Designing a minibinder against the ribonuclease VapC

A methionine on a helix of the bacterial ribonuclease VapC marks this binding site, with an aspartate one turn away and leucines nearby. A 67-residue minibinder meets this surface with a loop near its N-terminus and two helices. All the structures here, and every reported gain, loss or lack of change, are computational estimates rather than measurements.

Target sequence: MKYLVDTNIWLELLLEQDRAEAVRSFLGRCAGPDLALTEFSLYSIGLVITRLGQKALFASFVEDLFIMAGVRRIILEAEHLIRIPDTMSRFQLDFDDAYQYVAAETHDLVLVSFDADFDRTARGRMTPEQALEHLAGG

Starting binder: NHVKHSFPALVLKKGLARYRKVKKRVEETGDPADIRLAERMERIIRYLLRNYFGVTDEEEIQRILAQ

Backbone model:
């Protein structure tokens, strides 16, 4: 695993938003097992997509990521979850962002996100464009 | 009949690579779970080829799957 892909990246792709092409380009350069998402992100995606009446899209997303591409799922254990409140305070993150930060820190992953709030953290984040540029160099 | 996929080209590329690894495990071990996984992956690959890429010729499909 190399990249933790944040919820907003997956939603950009799934909802075909303005930056979806950059997301596709980045994901296209990665082997599936080098990509990860948290169970927290998966739950959030499921709520958004099904509330929009797109149950079949959520089902195909699960097949596409886990059956076809082999993308990894991350569940934080209790010993890592207890670091979330301190992370929220240290970097002024909400719970959702702090969960993702702790997951990236625990597994030594590059966080890929559109959320600039991660820029004030010790690990930072990359946009899809930045991650793609990094892959071209590596 | 059309199941929506938001990134079919990406899924097909990664899926073919993974499918070939699963088929190799089936040949080496005969694991029933891998047999079922390979069958499911093949159905998805065929669906994507037909519905997003216009590939319906069985000989061409077999060549793609066998690579």
């Amino acid at each position: 695993m190399k990249y933790l892909v944040d919820t907003n990246i997956w939603l950009e792709l799934l909802l075909e938003q303005d930056r979806a092409e950059a997301v596709r380009s980045f994901l296209g350069r990665c082997a599936g097992p080098d990509l990860a998402l948290t169970e927290f992100s998966l739950y959030s995606i499921g709520l958004v997509i099904t509330r929009l009446g797109q149950k079949a899209l959520f089902a195909s997303f699960v097949e596409d990521l886990f059956i076809m591409a082999g993308v990894r799922r991350i569940i934080l254990e209790a010993e890592h979850l207890i670091r979330i409140p301190d992370t929220m305070s240290r970097f002024q993150l909400d719970f959702d962002d702090a969960y993702q930060y702790v997951a990236a820190e625990t597994h030594d992953l590059v966080l890929v996100s559109f959320d600039a709030d991660f820029d004030r953290t010790a690990r930072g984040r990359m946009t899809p464009e930045q991650a793609l540029e990094h892959l071209a160099g590596g | 009949n059309h199941v929506k996929h938001s990134f079919p080209a990406l899924v097909l590329k990664k899926g073919l690579a993974r499918y070939r690894k699963v088929k190799k495990r089936v040949e080496e071990t005969g694991d029933p779970a891998d047999i079922r996984l390979a069958e499911r992956m093949e159905r998805i690959i065929r669906y994507l080829l037909r519905n997003y890429f216009g590939v319906t010729d069985e000989e061409e499909i077999q060549r793609i799957l066998a690579q």

Each trial makes one or more swaps in the binder and is compared with the working design, the best one up to that point.

Problem 1. Binder F7, in the loop, rests against target L13, F61, D64 and L65. What does adding a hydroxyl with F7Y do?

Solution. Predicted affinity falls sharply, and no reliable bound structure emerges. This mostly oily patch may have no room or partner for a hydroxyl on the tip of the ring. F7 stays.

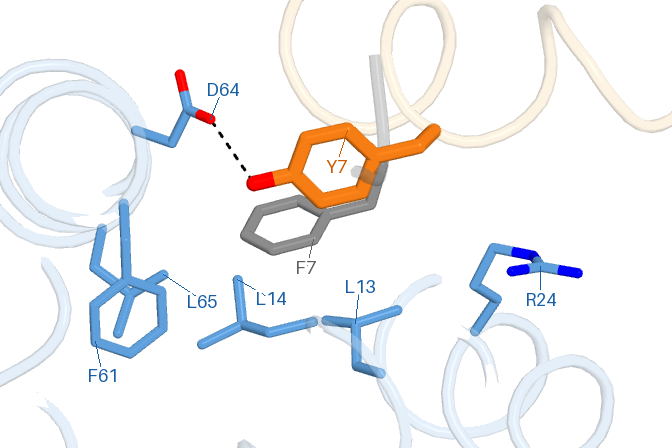
The F7Y swap near target L13, F61, D64 and L65, with the old side chain gray, the new one orange and target residues blue. Here and below, any dashes link polar atoms that lie close in one sampled model; the text goes by what most predictions agree on, which may be fewer bonds.

Problem 2. Binder H5 touches target S60 and hydrogen-bonds to D64, while binder S6 lies against target L14 and bonds to its backbone. M41, in the binder's second helix, contacts target M68. How does H5R/S6V/M41I fare?

Solution. It is predicted to bind better and becomes the working design. R5 forms salt bridges with target E63 and D64, V6 lies against target L14 and E16, and I41 meets target I67 and M68. Binder R18 also gains a hydrogen bond to the target's F66 backbone. Arginine suits the acidic pair, but the credit cannot be divided among the swaps.

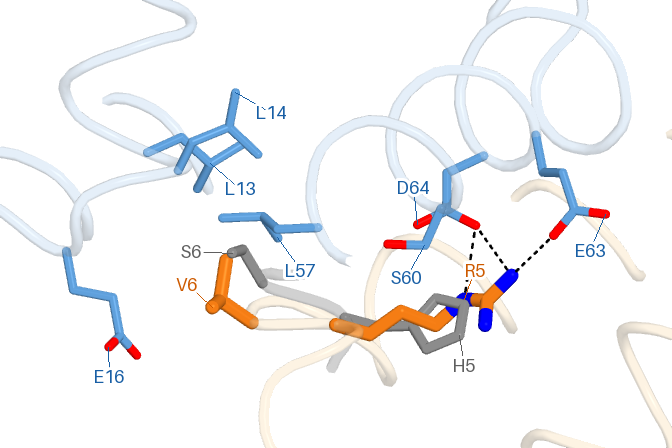
H5R and S6V beside target L14, E16, S60, E63 and D64.

Problem 3. Binder L10, in the first helix, leans on target L27. What happens with the larger ring of L10F?

Solution. Predicted binding is weaker, so L10 remains. F10 touches target L27 and A69, but binder K4 and K14 lose hydrogen bonds to the target, and binder I44 leaves target I67. The bulky ring may shift the surrounding interface.

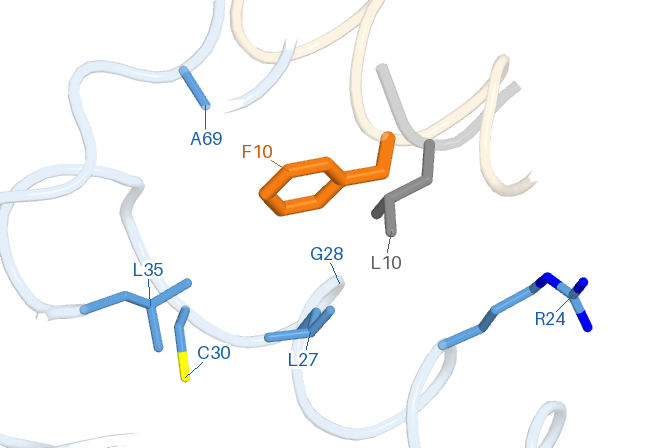
L10F among target R24, L27, G28 and A69.

Problem 4. Binder K4, in the loop, hydrogen-bonds to target S60 through its backbone. What follows when K4A trims the side chain?

Solution. The swap is predicted to diminish binding greatly and gives no dependable pose. Alanine could make the same backbone bond, so that contact does not explain the loss. K4 is kept.

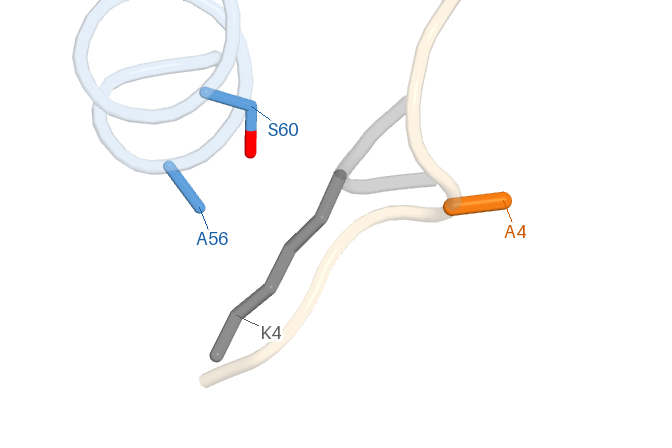
K4A next to target A56 and S60.

Problem 5. Binder L37, in the second helix, only grazes target I67. How does the more flexible L37M compare?

Solution. It ranks lower and is dropped. M37 is just as marginal against target I67, while binder K4 trades its bond to target S60 for a salt bridge with E16. These changes offer no clear cause.

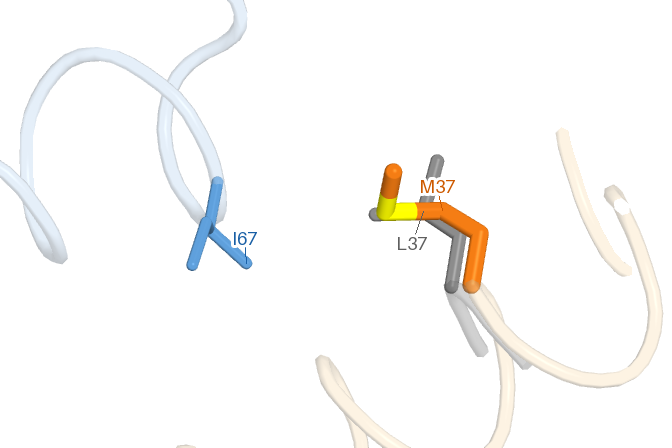
L37M beside target I67.

Problem 6. Binder L48, also in the second helix, makes slight contact with target M68. What is the effect of the polar swap L48Q?

Solution. Predicted affinity drops steeply, and the binder cannot be placed with confidence. Since the leucine touches so little of the target, it may instead support the binder's fold or shelter the oily patch around target M68. L48 stays.

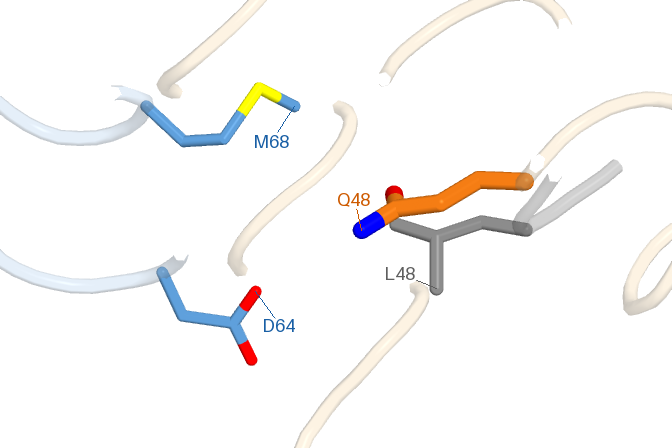
L48Q near target D64 and M68.

Problem 7. Binder K14, in the first helix, hydrogen-bonds to the backbone of target L27 and C30 and touches A69. What comes of exchanging its charge for a ring in K14F?

Solution. The swap is predicted to boost binding and joins the working design. F14 gives up the hydrogen bonds and lies against target G32 and A69, while binder V3 picks up target L57. Glycine and alanine leave room for a broad ring, and covering them probably repays more than the lysine's bonds, which compete with water.

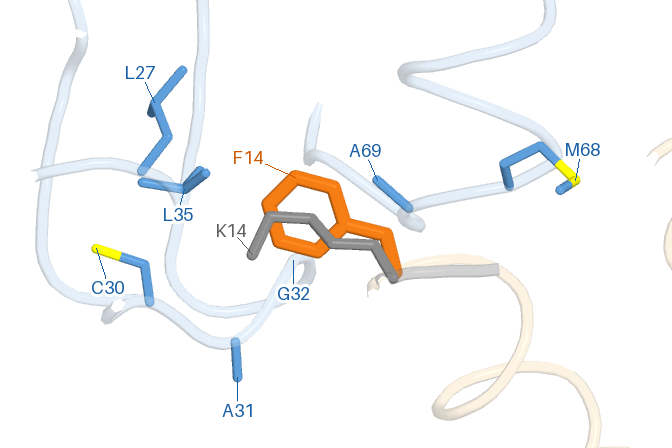
K14F among target L27, C30, G32 and A69.

Problem 8. Binder V11, in the first helix, sits against target D64 and M68. How does V11T, similar in shape but bearing a hydroxyl, perform?

Solution. Predicted affinity rises, and T11 is carried forward. It keeps both contacts and adds a hydrogen bond to target D64. Threonine seems to fit this boundary between charged and oily surface, offering a hydroxyl to the aspartate and a methyl group to the methionine.

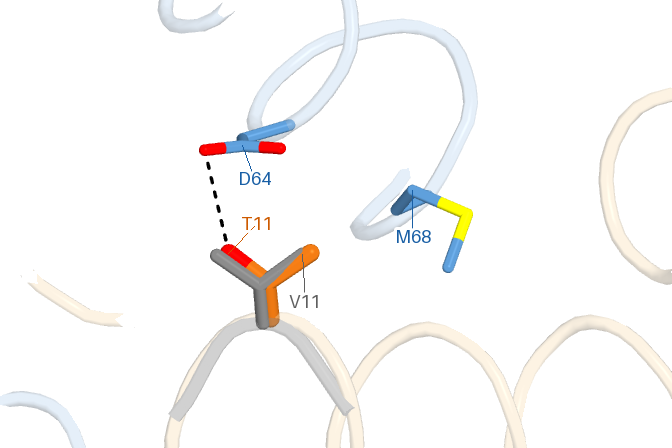
V11T against target D64 and M68.

Problem 9. Binder V6 contacts target L14 and E16, and binder F7 contacts target L13, F61 and D64. Binder K13, in the first helix, bonds to the target's G28 backbone. What does V6P/F7M/K13R do?

Solution. Predicted binding is about the same, so the working design stands. P6 touches target L13 and makes a backbone hydrogen bond to R24, M7 only brushes the target, and R13 bonds to the backbone of target L27, G28 and C30. Gains and losses may cancel, or each swap may matter little.

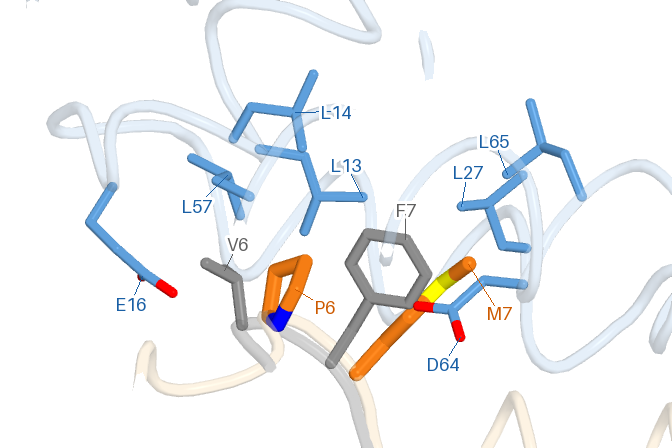
V6P and F7M near target L13, L14, E16 and D64.

Problem 10. In the working design, binder F14 covers target L27, G32 and A69. What happens with F14I, another hydrophobic residue?

Solution. The design is predicted to bind far worse, and F14 is retained. I14 keeps target A69 but loses L27 and G32. Oiliness alone appears insufficient, as the short, branched side chain cannot span the same surface.

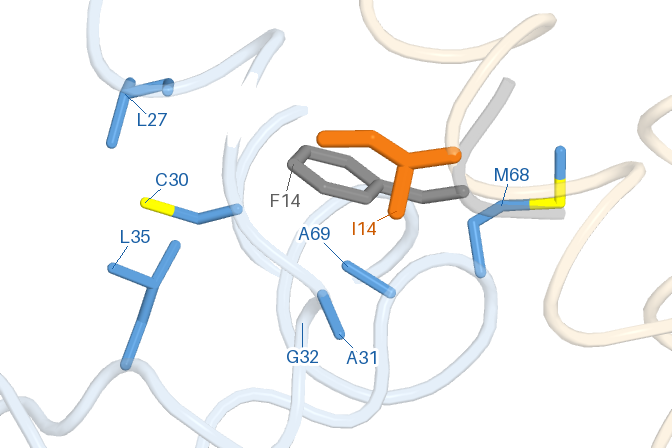
F14I among target L27, G32 and A69.

Problem 11. With the binder's F14 ring still over target L27, G32 and A69, how does the acidic F14E compare?

Solution. It ranks far lower and is discarded. E14 touches target G32 and A69 and hydrogen-bonds to the G32 backbone, but loses L27. Binder T11 and K13 also lose their bonds to target D64 and G28. A negative charge probably sits poorly among oily side chains and backbone carbonyls.

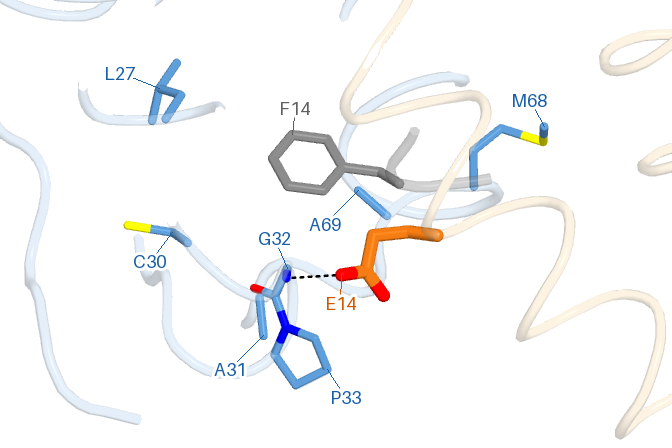
F14E near target L27, C30, G32 and A69.

Problem 12. Binder K13 hydrogen-bonds to the backbone of target G28. What does K13R do on its own?

Solution. Predicted affinity holds steady, and K13 stays. R13 bonds to the backbone of target C30 as well as G28. Either basic side chain seems able to serve these carbonyls, and the added bond brings no evident advantage.

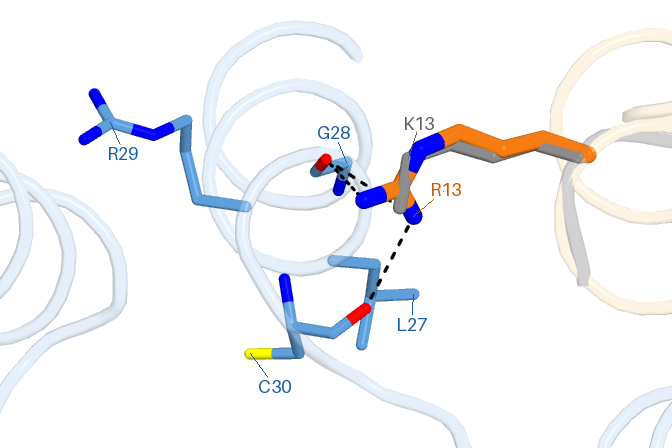
K13R beside target G28 and C30.

Problem 13. Binder F7 lies against target L13, F61 and D64. What is the result of F7M alone?

Solution. The ranking scarcely moves, and F7 is kept. M7 retains only target D64, while binder V6 now touches target L13, perhaps compensating. A ring is apparently not required here, which suggests that tyrosine's trouble was its polar tip or its greater size.

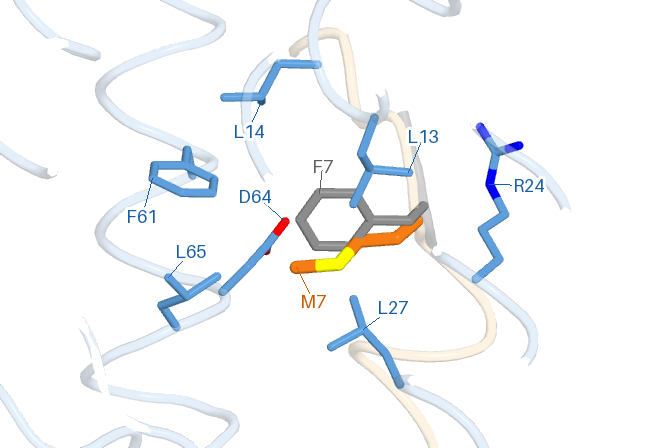
F7M among target L13, F61, D64 and L65.

Problem 14. Binder E27, in the first helix, has no lasting contact with the target. What does removing its charge with E27A do?

Solution. Predicted binding is essentially unchanged, and the swap is not adopted. Binder A27 makes no lasting contact either, as fits a position outside the interface.

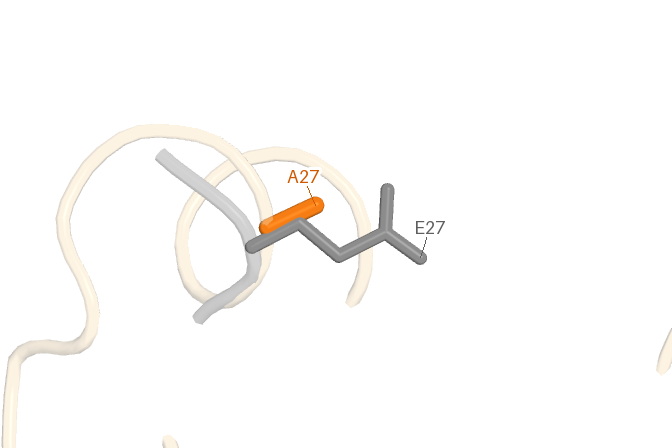
E27A, with no target residue close enough to be drawn.

Problem 15. Binder L10 now rests on target R24 and L27. How does the polar L10Q fare?

Solution. It ranks level with the working design, which keeps L10. Q10 holds both contacts and hydrogen-bonds to the backbone of target R24. That bond may offset the loss of some hydrophobic character.

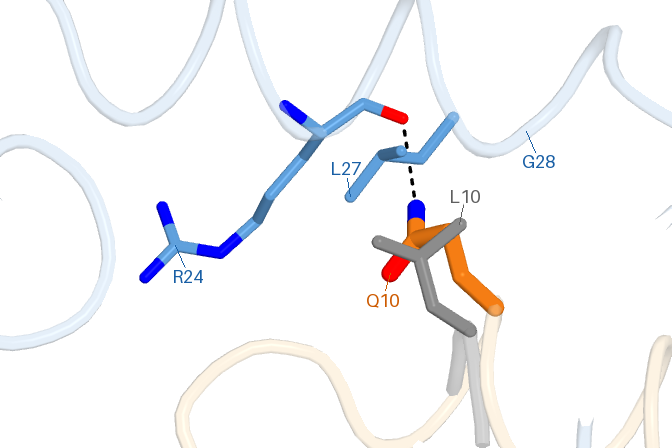
L10Q beside target R24, L27 and G28.

Problem 16. Starting again from binder L10 on target R24 and L27, what does the unbranched L10M do?

Solution. Predicted affinity falls, so leucine remains. M10 touches target L27 but not R24. Leucine and glutamine reach both, whereas methionine and phenylalanine do not, so fit may matter more here than oiliness.

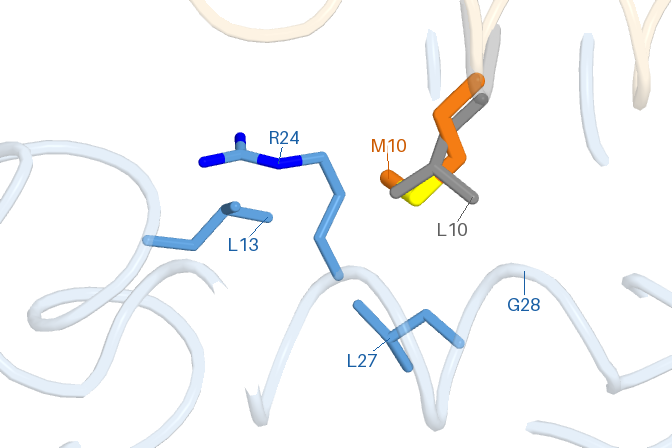
L10M near target R24, L27 and G28.

Problem 17. Binder L10 contacts target R24 and L27, binder F14 covers target L27, G32 and A69, and binder I41 meets target M68. What is the effect of L10T/F14Y/I41A?

Solution. Predicted binding is much weaker, and the swaps are set aside. T10 only skims target L27 and G28, Y14 touches target A31 and A69 while losing L27 and G32, and A41 hardly reaches target M68. Packing thins at each position, so no single swap can be blamed.

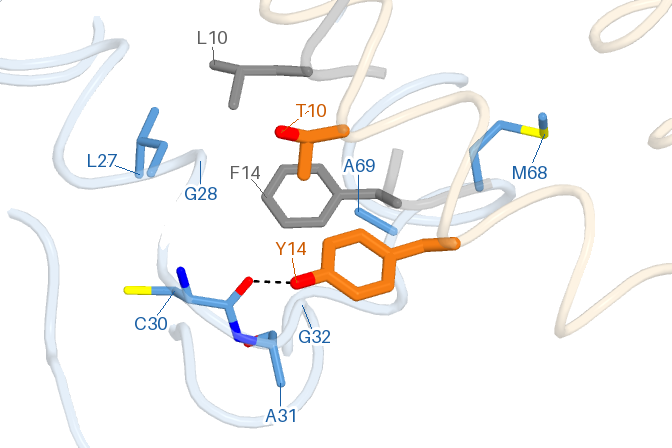
L10T and F14Y among target L27, A31, G32 and A69.

The best design overall is the one from trial 8, carrying H5R/S6V/V11T/K14F/M41I. It is predicted to bind far better than the starting binder, and its interface is modelled with confidence.

Final binder: NHVKRVFPALTLKFGLARYRKVKKRVEETGDPADIRLAERIERIIRYLLRNYFGVTDEEEIQRILAQ

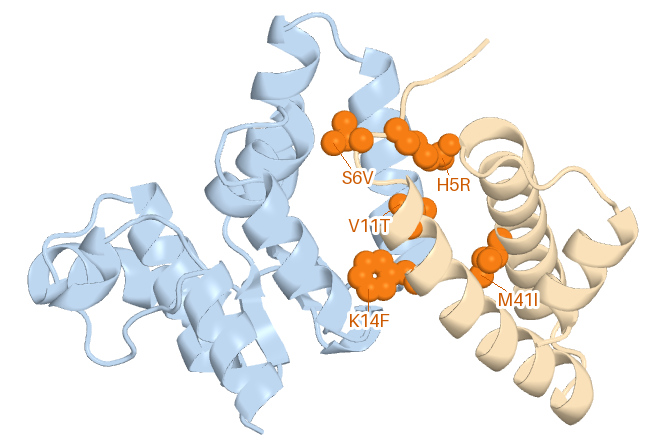
The final complex, with the target pale blue, the binder pale orange and side chains that differ from the start as orange spheres.

The predictions favor a binder that covers this target's oily surface and supplies partners for its acidic edge. Binder position 14 does best with phenylalanine over target L27, G32 and A69, and position 11 with threonine, bonding to target D64 while touching M68. Binder I41 and I44 also cover target M68. Arginine at binder position 5 pairs with target E63 and D64, though it was tested only together with V6 and I41.

Elsewhere on the binder, the predictions allow phenylalanine or methionine at position 7, leucine or glutamine at 10, and lysine or arginine at 13. Binder R18, never varied, bonds to the backbone of target F66 and I67. The predictions argue against tyrosine at binder position 7, phenylalanine or methionine at 10, isoleucine or glutamate at 14, and methionine at 37. They also favor keeping binder K4 and L48, where alanine and glutamine, respectively, cost far more than the modest contacts would suggest.